# Antibody Fv variants against a Roadblock/LAMTOR2 domain-containing protein

The target was a Roadblock/LAMTOR2 domain-containing protein, possibly just one domain of it. Its site consisted mainly of a serine-rich loop and an adjoining helix bearing acidic and hydrophobic side chains.

Target sequence: MAQVTSIANEEIETLLSRLQTKQTVQSVLVLERQTGSIIRSSGSIASRSNEDLVTEYAGMVWNFLKSAEDLVNGMNEDDALKLLRVRTKMHELCIVPDPKFLLIVIHDTPQA

Starting Fv: VH: QITLKESGPTLVKPTQTLTLTCTFSGFSSSFIFVELSWIRQPPGKALEWLASIGYMNRQKYNPSLKSRLTVTKDTSKNQVVLTMTNMDPVDTATYYCARQLTDAFDYWGQGTLVTVSS VL: DIQMTQSPSSLSTSVGDRVTITCRASQDISIYLAWYQQKPGKAPKLLIYDATKLQSGVASRFSGSGSGTDFTFTISSLQPEDVATYFCQQSDLWPLTFGQGTKLEIK

Backbone model:
């Protein structure tokens, strides 16, 4: 139990460390794949004052991802969703599913 | 272009209720990390956060004033309304409407001076 | 509530000088601190957020540093248009709270 948790933490810390070096990255969320629970958060959204907002946001993304995965699997059961990008007026979300975790990167909308 | 503008009475008598309206444009108040806040500044003194309203009409109030404050939002009109009861001369201040994006107030209205006197 | 204490209360200095203003939080607020400029009769203007990040459209002579409880705001070379009051604000925990301000003047 503790050793498995330590391994997962090291993988997450490595990912967060690499992402935090990018100036365009505003925030990062890491969710547990099966439950959608937040494991880690960093950046502008990770203040204690934002906990209720971040929890709601994570739930919205997690439910959306399940629908996107259903689409991909429904068209071909041997296929798997690898990347989901959602570009909005204000930001871009990069959503990367993994067997253990769900990585959500909120970054600046790329310049045209 | 993002704008916010405060409107309401500039003179209020002690014990009366103050109602201020913030009309905003250029952004959606339905975005989860956008909140609209009321902040006041007595002449020559520090800013004081009063209330915020954000996603799904979640309200937050300064605990020292909570019993006197109500904040509401009308998304269709792009308006936020602050109600503050039992006004007193110590409540004389400039009242600002400001947008909070995540963790900072990045756009402010010009403010409206409210004087509380007999 | 988290108290924000600024130092100094006022400062008078010359054009071209380096200006330093400090802000101390009564408890650890990580990086969640913003700096604002307020000119007489005007609303505050956001300069720095998340302790070190420069707001879009803000001159590069403004900078911020620190984390935890001790934060510093710097103007690298004071310009005439920088005459204003400067405030820090923590955004880590409700209620959001502001420093009392530092009034900056030119000699």
């Amino acid at each position: 139990m503790a050793q498995v948790t330590s391994i997962a933490n090291e993988e997450i810390e490595t990912l967060l460390s690499r992402l935090q070096t990018k100036q365009t990255v505003q925030s990062v969320l890491v969710l547990e794949r099966q439950t959608g629970s937040i494991i880690r958060s960093s950046g502008s959204i990770a203040s204690r004052s934002n906990e209720d907002l971040v929890t709601e946001y994570a739930g919205m993304v997690w439910n959306f991802l399940k629908s996107a995965e259903d689409l991909v699997n429904g068209m071909n059961e041997d296929d798997a969703l690898k990347l989901l990008r959602v570009r909005t007026k204000m930001h871009e979300l990069c959503i990367v599913p993994d067997p253990k975790f769900l990585l959500i990167v909120i970054h600046d909308t790329p310049q045209a | 272009q993002i704008t916010l503008k405060e409107s309401g009475p500039t003179l209020v008598k002690p014990t009366q209720t103050l109602t201020l309206t913030c009309t905003f444009s250029g952004f959606s108040s339905s975005f989860i990390f956008v909140e609209l806040s009321w902040i006041r500044q007595p002449p020559g003194k520090a800013l004081e956060w009063l209330a915020s309203i954000g996603y799904m009409n979640r309200q937050k109030y300064n605990p020292s004033l909570k019993s006197r404050l109500t904040v509401t939002k009308d998304t269709s009109k792009n308006q936020v309304v602050l109600t503050m009861t039992n006004m007193d001369p110590v409540d004389t201040a400039t009242y600002y409407c400001a947008r909070q994006l995540t963790d900072a107030f990045d756009y402010w209205g010009q403010g409206t001076l409210v004087t509380v006197s007999s | 509530d988290i108290q924000m204490t600024q130092s100094p209360s006022s400062l008078s200095t010359s054009v071209g000088d380096r200006v330093t203003i400090t802000c101390r939080a009564s408890q650890d607020i990580s990086i969640y601190l913003a700096w604002y400029q307020q000119k007489p009769g005007k609303a505050p203007k956001l300069l720095i957020y998340d302790a070190t990040k420069l707001q879009s459209g803000v001159a590069s002579r403004f900078s911020g540093s620190g984390s935890g409880t001790d934060f510093t705001f710097t103007i690298s070379s004071l310009q005439p248009e920088d005459v204003a009051t400067y405030f820090c604000q923590q955004s880590d925990l409700w209620p959001l709270t502001f420093g009392q301000g530092t009034k900056l003047e030119i000699k």

All structures and binding outcomes here came from computational prediction, and none was measured experimentally.

Binder residues are marked HC (heavy chain) or LC (light chain) and numbered sequentially along each chain. Unmarked residues belong to the target, whose site included loop residues Gly43 to Asn50 and helix residues between Asp52 and Met60. Each candidate was made from, and compared with, the parent: the best design so far.

## Candidate 1: HC R58Y and LC D28P

HC Arg58 formed salt bridges with Asp52 and Glu56 and touched Leu53, while LC Asp28 made a backbone hydrogen bond with Arg48. Computed binding fell sharply. The complex could not be modelled reliably, so contacts offered no explanation.

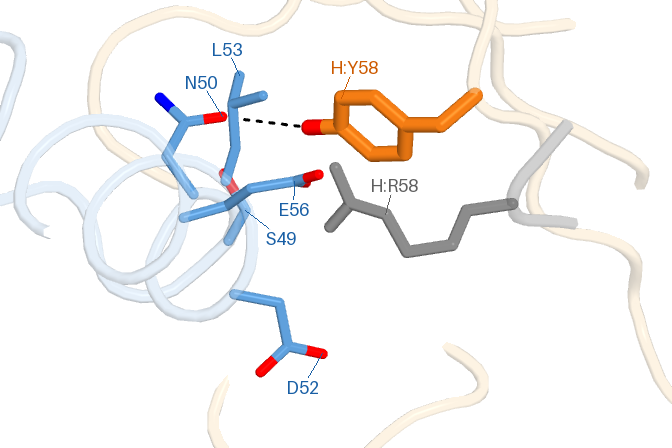
HC R58Y near Asp52, Leu53 and Glu56, with the old side chain gray, the new one orange and target residues blue. Here and below, any dashes link polar atoms that lie close in one sampled model; a bond that most other predictions lack is treated as absent in the text.

## Candidate 2: LC Y32F

LC Tyr32 hydrogen-bonded to the Gly43 backbone and lay against Ala46 and Ser47. The candidate was predicted to bind more weakly. Phenylalanine still rested on the loop but lacked the hydrogen bond, suggesting that the hydroxyl mattered.

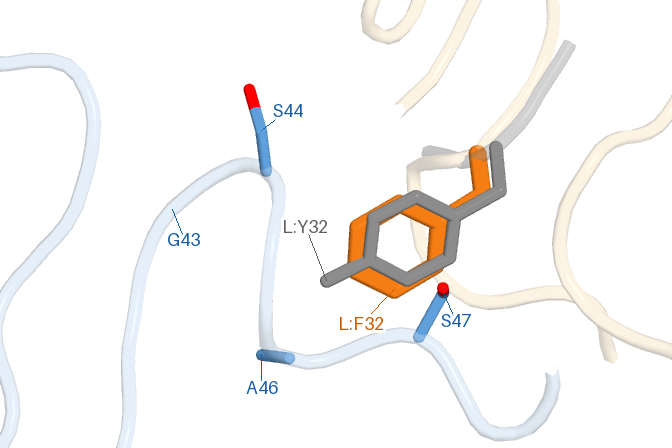
LC Y32F with Gly43, Ser44, Ala46 and Ser47.

## Candidate 3: HC D103N

HC Asp103 only grazed Ser44. Computed binding went up, and this candidate became the parent. Asparagine hydrogen-bonded to Asn50 and the Ser44 backbone. Unlike a carboxylate, its amide can donate hydrogen bonds, which probably suited this polar loop.

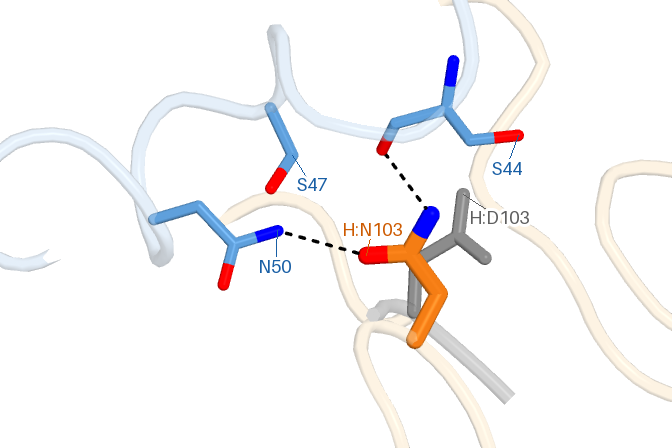
HC D103N with Ser44, Ser47 and Asn50.

## Candidate 4: HC I32W and LC W94S

HC Ile32 sat against Leu53, Glu56, Tyr57 and Met60, while LC Trp94 covered Ser49 and hydrogen-bonded to its backbone. Together the mutations lowered computed binding. HC Trp32 retained only Tyr57 and Met60, and LC Ser94 hardly reached Ser49. Lost packing at either position could have been responsible.

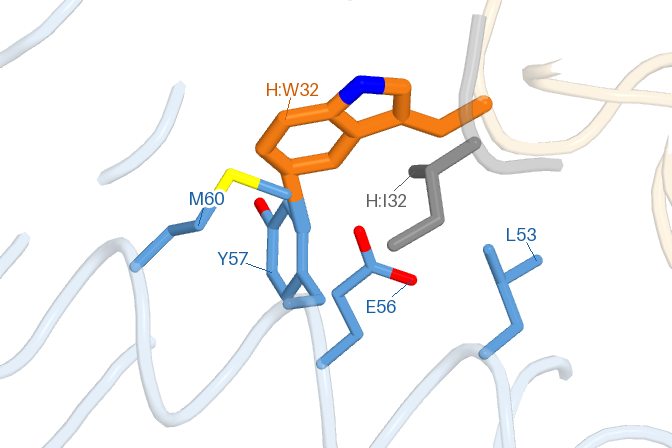
HC I32W with Leu53, Glu56, Tyr57 and Met60.

## Candidate 5: HC K60Y

In this parent, HC Lys60 made only marginal contact with Asp52. Computed binding stayed about level, and the parent was kept. Tyrosine merely brushed Leu53, so neither side chain seemed to contribute much.

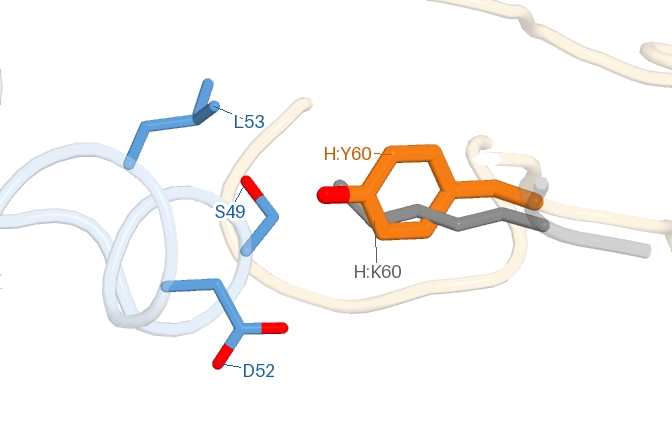
HC K60Y with Ser49, Asp52 and Leu53.

## Candidate 6: HC R58N and LC Y32Q

HC Arg58 formed a salt bridge with Glu56. LC Tyr32 bonded to the Gly43 and Ser47 backbones and lay across Ser44, Ala46 and Ser47. This pair was predicted to bind far more weakly. Asparagine found no stable contact, while glutamine kept only the Gly43 bond and Ser47 packing. Both losses may have contributed.

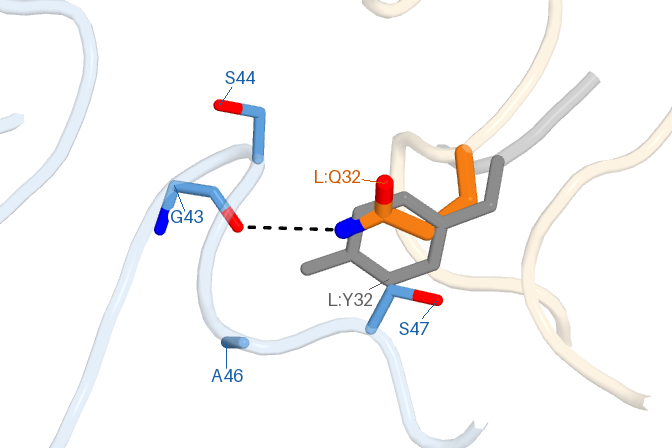
LC Y32Q with Gly43, Ser44, Ala46 and Ser47.

## Candidate 7: HC R58Y and LC S91L

HC Arg58 paired with Glu56, and LC Ser91 made a backbone hydrogen bond to Ser49. Computed binding went down. Leucine preserved the backbone bond, and tyrosine replaced the salt bridge with a hydrogen bond. The missing charge was a plausible cause, though leucine's bulk could not be excluded.

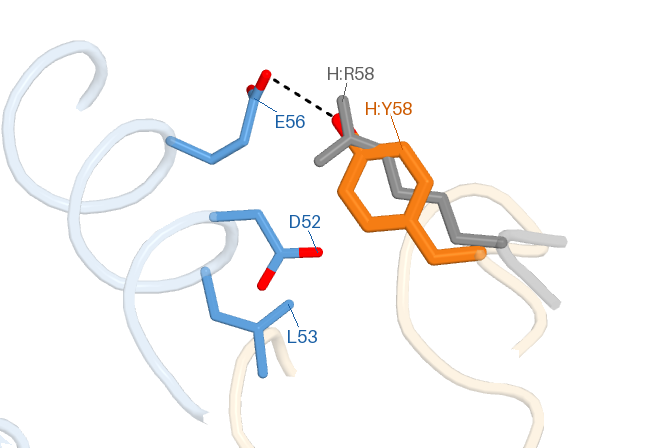
HC R58Y with Asp52, Leu53 and Glu56.

## Candidate 8: HC E35F and LC Y32E

HC Glu35 scarcely reached Leu53, whereas LC Tyr32 held the loop between Gly43 and Ser47. The prediction was for weaker binding. Phenylalanine settled against Leu53, but glutamate lost both of tyrosine's hydrogen bonds and touched only Ser47, which likely outweighed the added packing.

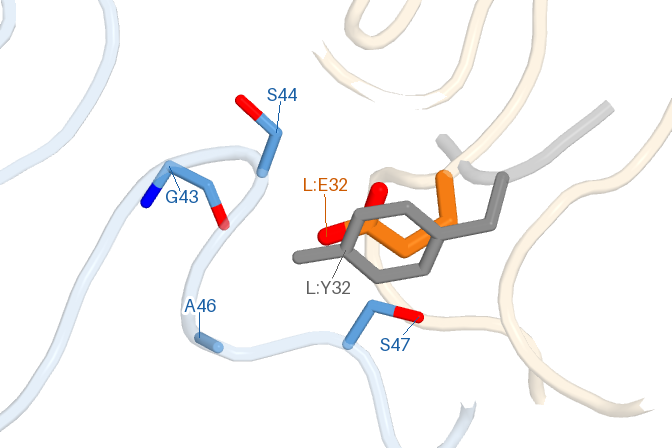
LC Y32E with Gly43, Ser44, Ala46 and Ser47.

## Candidate 9: HC I32L

HC Ile32 contacted Leu53, Glu56, Tyr57 and Met60 on the helix. Computed binding hardly moved, leaving the parent in place. Leucine kept all but Met60, so a similarly sized aliphatic side chain appeared sufficient.

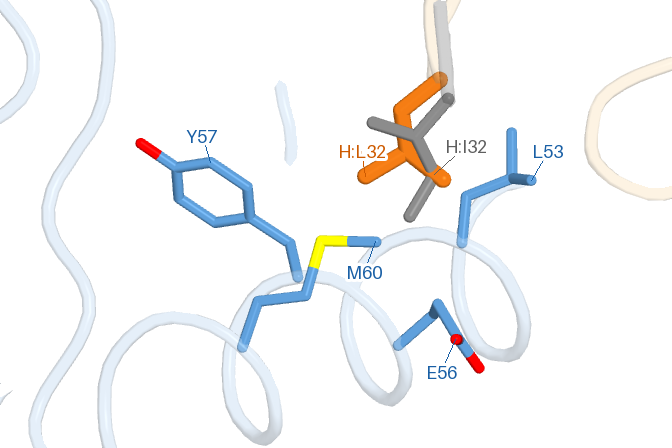
HC I32L with Leu53, Glu56, Tyr57 and Met60.

## Candidate 10: HC Y55V and HC R58S

HC Tyr55 rested on Glu56 and Met60, beside the salt bridge from HC Arg58 to Glu56. Computed binding dropped steeply. No dependable binding arrangement emerged, so a loss of helix contact through the shorter side chains was only a conjecture.

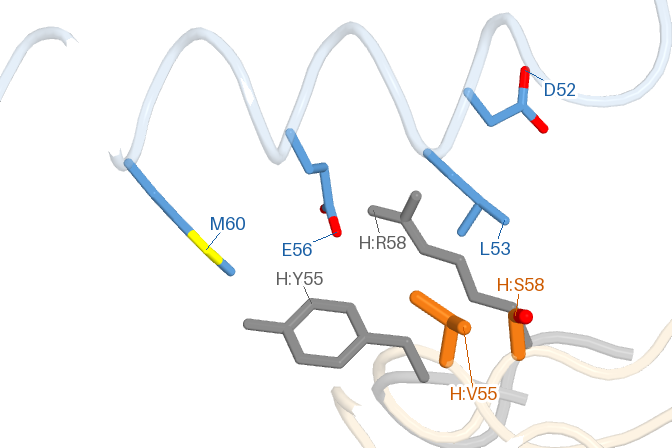
HC Y55V and HC R58S laid onto the parent's pose, with Asp52, Leu53, Glu56 and Met60.

## Candidate 11: LC W94F

LC Trp94 lay against Ser49 and hydrogen-bonded to its backbone. The candidate was predicted to bind about as tightly as the parent, which was retained. Phenylalanine kept the packing without the bond, suggesting that the bond was dispensable.

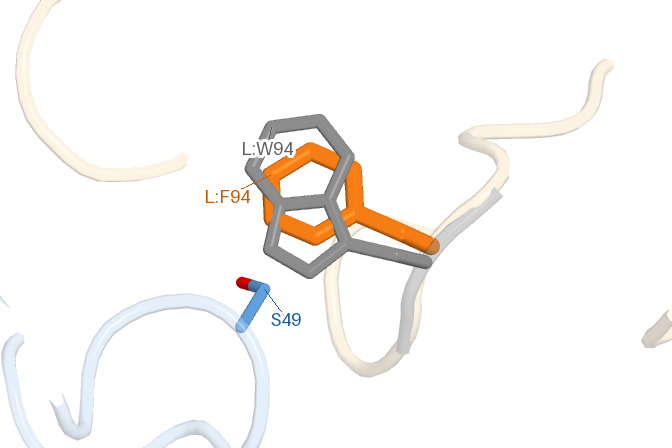
LC W94F with Ser49.

## Candidate 12: LC D92L and LC W94L

LC Asp92 formed a salt bridge with Arg48 and bonded to the Arg48 and Ser49 backbones, while LC Trp94 also engaged Ser49. With two leucines, computed binding declined. Backbone-to-backbone bonds and Ser49 packing survived, but the salt bridge and both side-chain hydrogen bonds disappeared. Since LC W94F had been tolerated, losing aspartate seemed the likelier cause, although it was not tested alone.

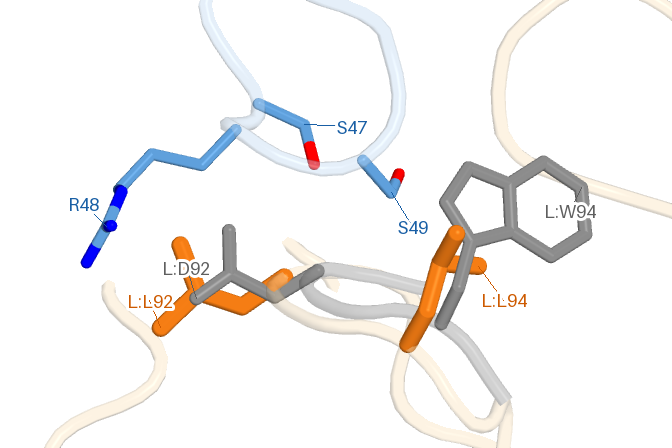
LC D92L and LC W94L with Ser47, Arg48 and Ser49.

## Candidate 13: HC R58K

HC Arg58 leaned on Glu56 and paired with its charge. Computed binding was essentially unchanged, and the parent stayed. Lysine only skimmed Asp52 and Glu56, so positive charge near these acids may have mattered more than a fixed salt bridge.

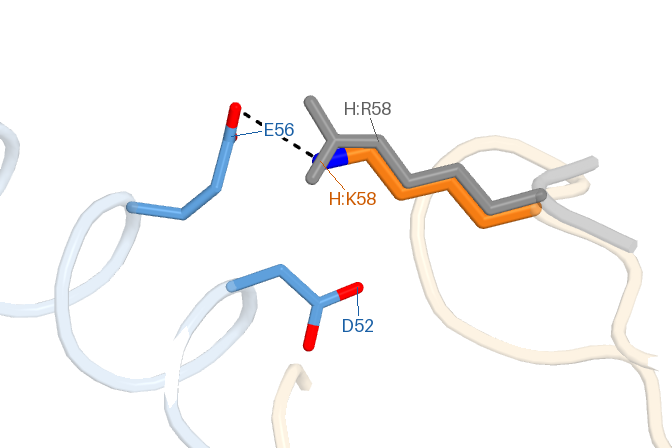
HC R58K with Asp52 and Glu56.

## Candidate 14: HC E35R

HC Glu35 had just a glancing contact with Leu53. The candidate was predicted to bind more tightly and became the parent. Arginine hydrogen-bonded to Asn50 and the Ser49 backbone, probably helped by its reach and donor groups. HC Arg58 also gained a salt bridge with Asp52, and HC Asn103 a bond to Ser47, although LC Gln27 lost one to Arg48.

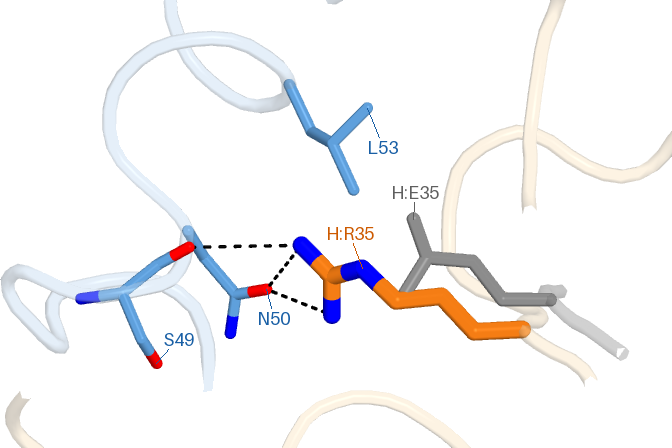
HC E35R with Ser49, Asn50 and Leu53.

## Candidate 15: HC R35F and LC Y32Q

HC Arg35 bonded to Ser49 and Asn50, and LC Tyr32 to Gly43 and Ser47. Replacing both sent computed binding down. Phenylalanine traded arginine's bonds for Leu53 packing, and glutamine lost the Ser47 bond and some packing. A thinner hydrogen-bond network around the loop was the likely reason.

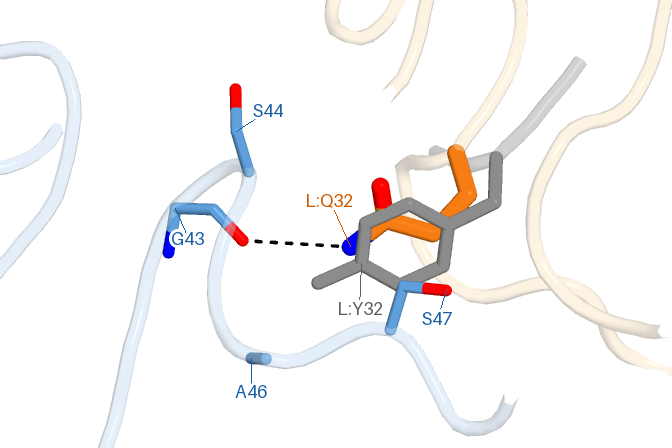
LC Y32Q with Gly43, Ser44, Ala46 and Ser47.

## Candidate 16: HC F31Y and HC M56K

Neither HC Phe31 nor HC Met56 touched the target consistently in the parent. Computed binding rose, and both mutations were kept. Tyrosine likewise made no lasting contact, while lysine formed a salt bridge with the target's Glu56. That bridge may explain the gain, but neither mutation was tested alone.

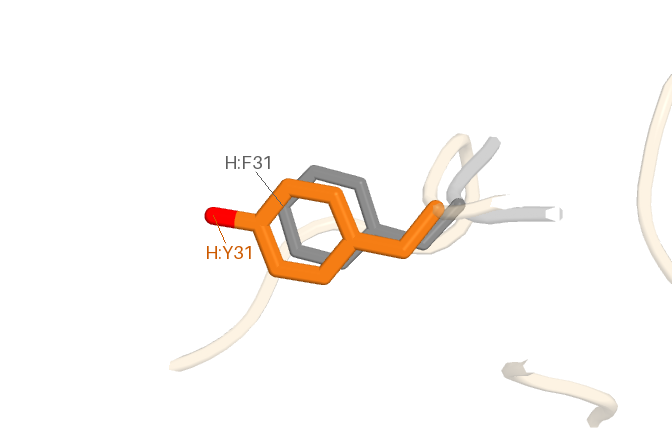
HC F31Y, with no target residue close enough to be drawn.

## The best design

Candidate 16 ranked highest, carrying HC F31Y, HC E35R, HC M56K and HC D103N. It was predicted to bind far more tightly than the starting Fv, with moderate confidence in the modelled interface.

Final Fv: VH: QITLKESGPTLVKPTQTLTLTCTFSGFSSSYIFVRLSWIRQPPGKALEWLASIGYKNRQKYNPSLKSRLTVTKDTSKNQVVLTMTNMDPVDTATYYCARQLTNAFDYWGQGTLVTVSS VL: DIQMTQSPSSLSTSVGDRVTITCRASQDISIYLAWYQQKPGKAPKLLIYDATKLQSGVASRFSGSGSGTDFTFTISSLQPEDVATYFCQQSDLWPLTFGQGTKLEIK

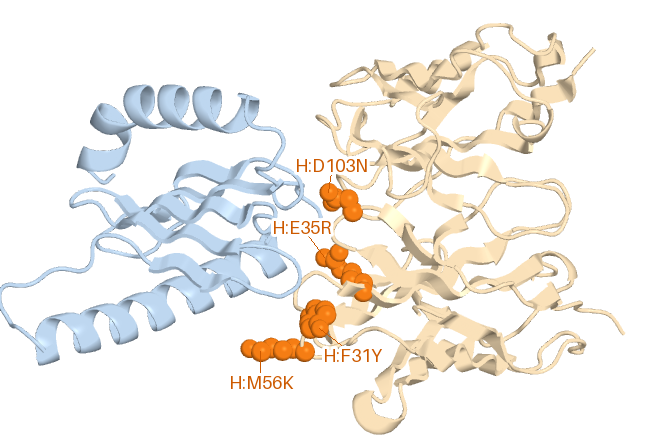
The final complex, with the target pale blue, the binder pale orange and side chains that differ from the start as orange spheres.

## What the predictions favored

At the target's loop, the predictions favored hydrogen-bond donors: arginine at HC 35, asparagine at HC 103 and tyrosine at LC 32, whose ring also supplied packing. LC Asp92 complemented Arg48, and either tryptophan or phenylalanine served at LC 94 against Ser49.

At the helix, they favored hydrophobic packing bordered by positive charge. Isoleucine or leucine suited HC 32, alongside aromatic HC Tyr55 and HC Phe33, the latter never varied. Arginine or lysine suited HC 58, and HC Lys56 offered the target's Glu56 another partner.

The predictions argued against removing the LC Tyr32 hydroxyl. On the less direct evidence of paired mutations, they also disfavored uncharged residues at HC 58, tryptophan at HC 32, leucine at LC 92 and smaller, nonaromatic side chains at HC 55 or LC 94.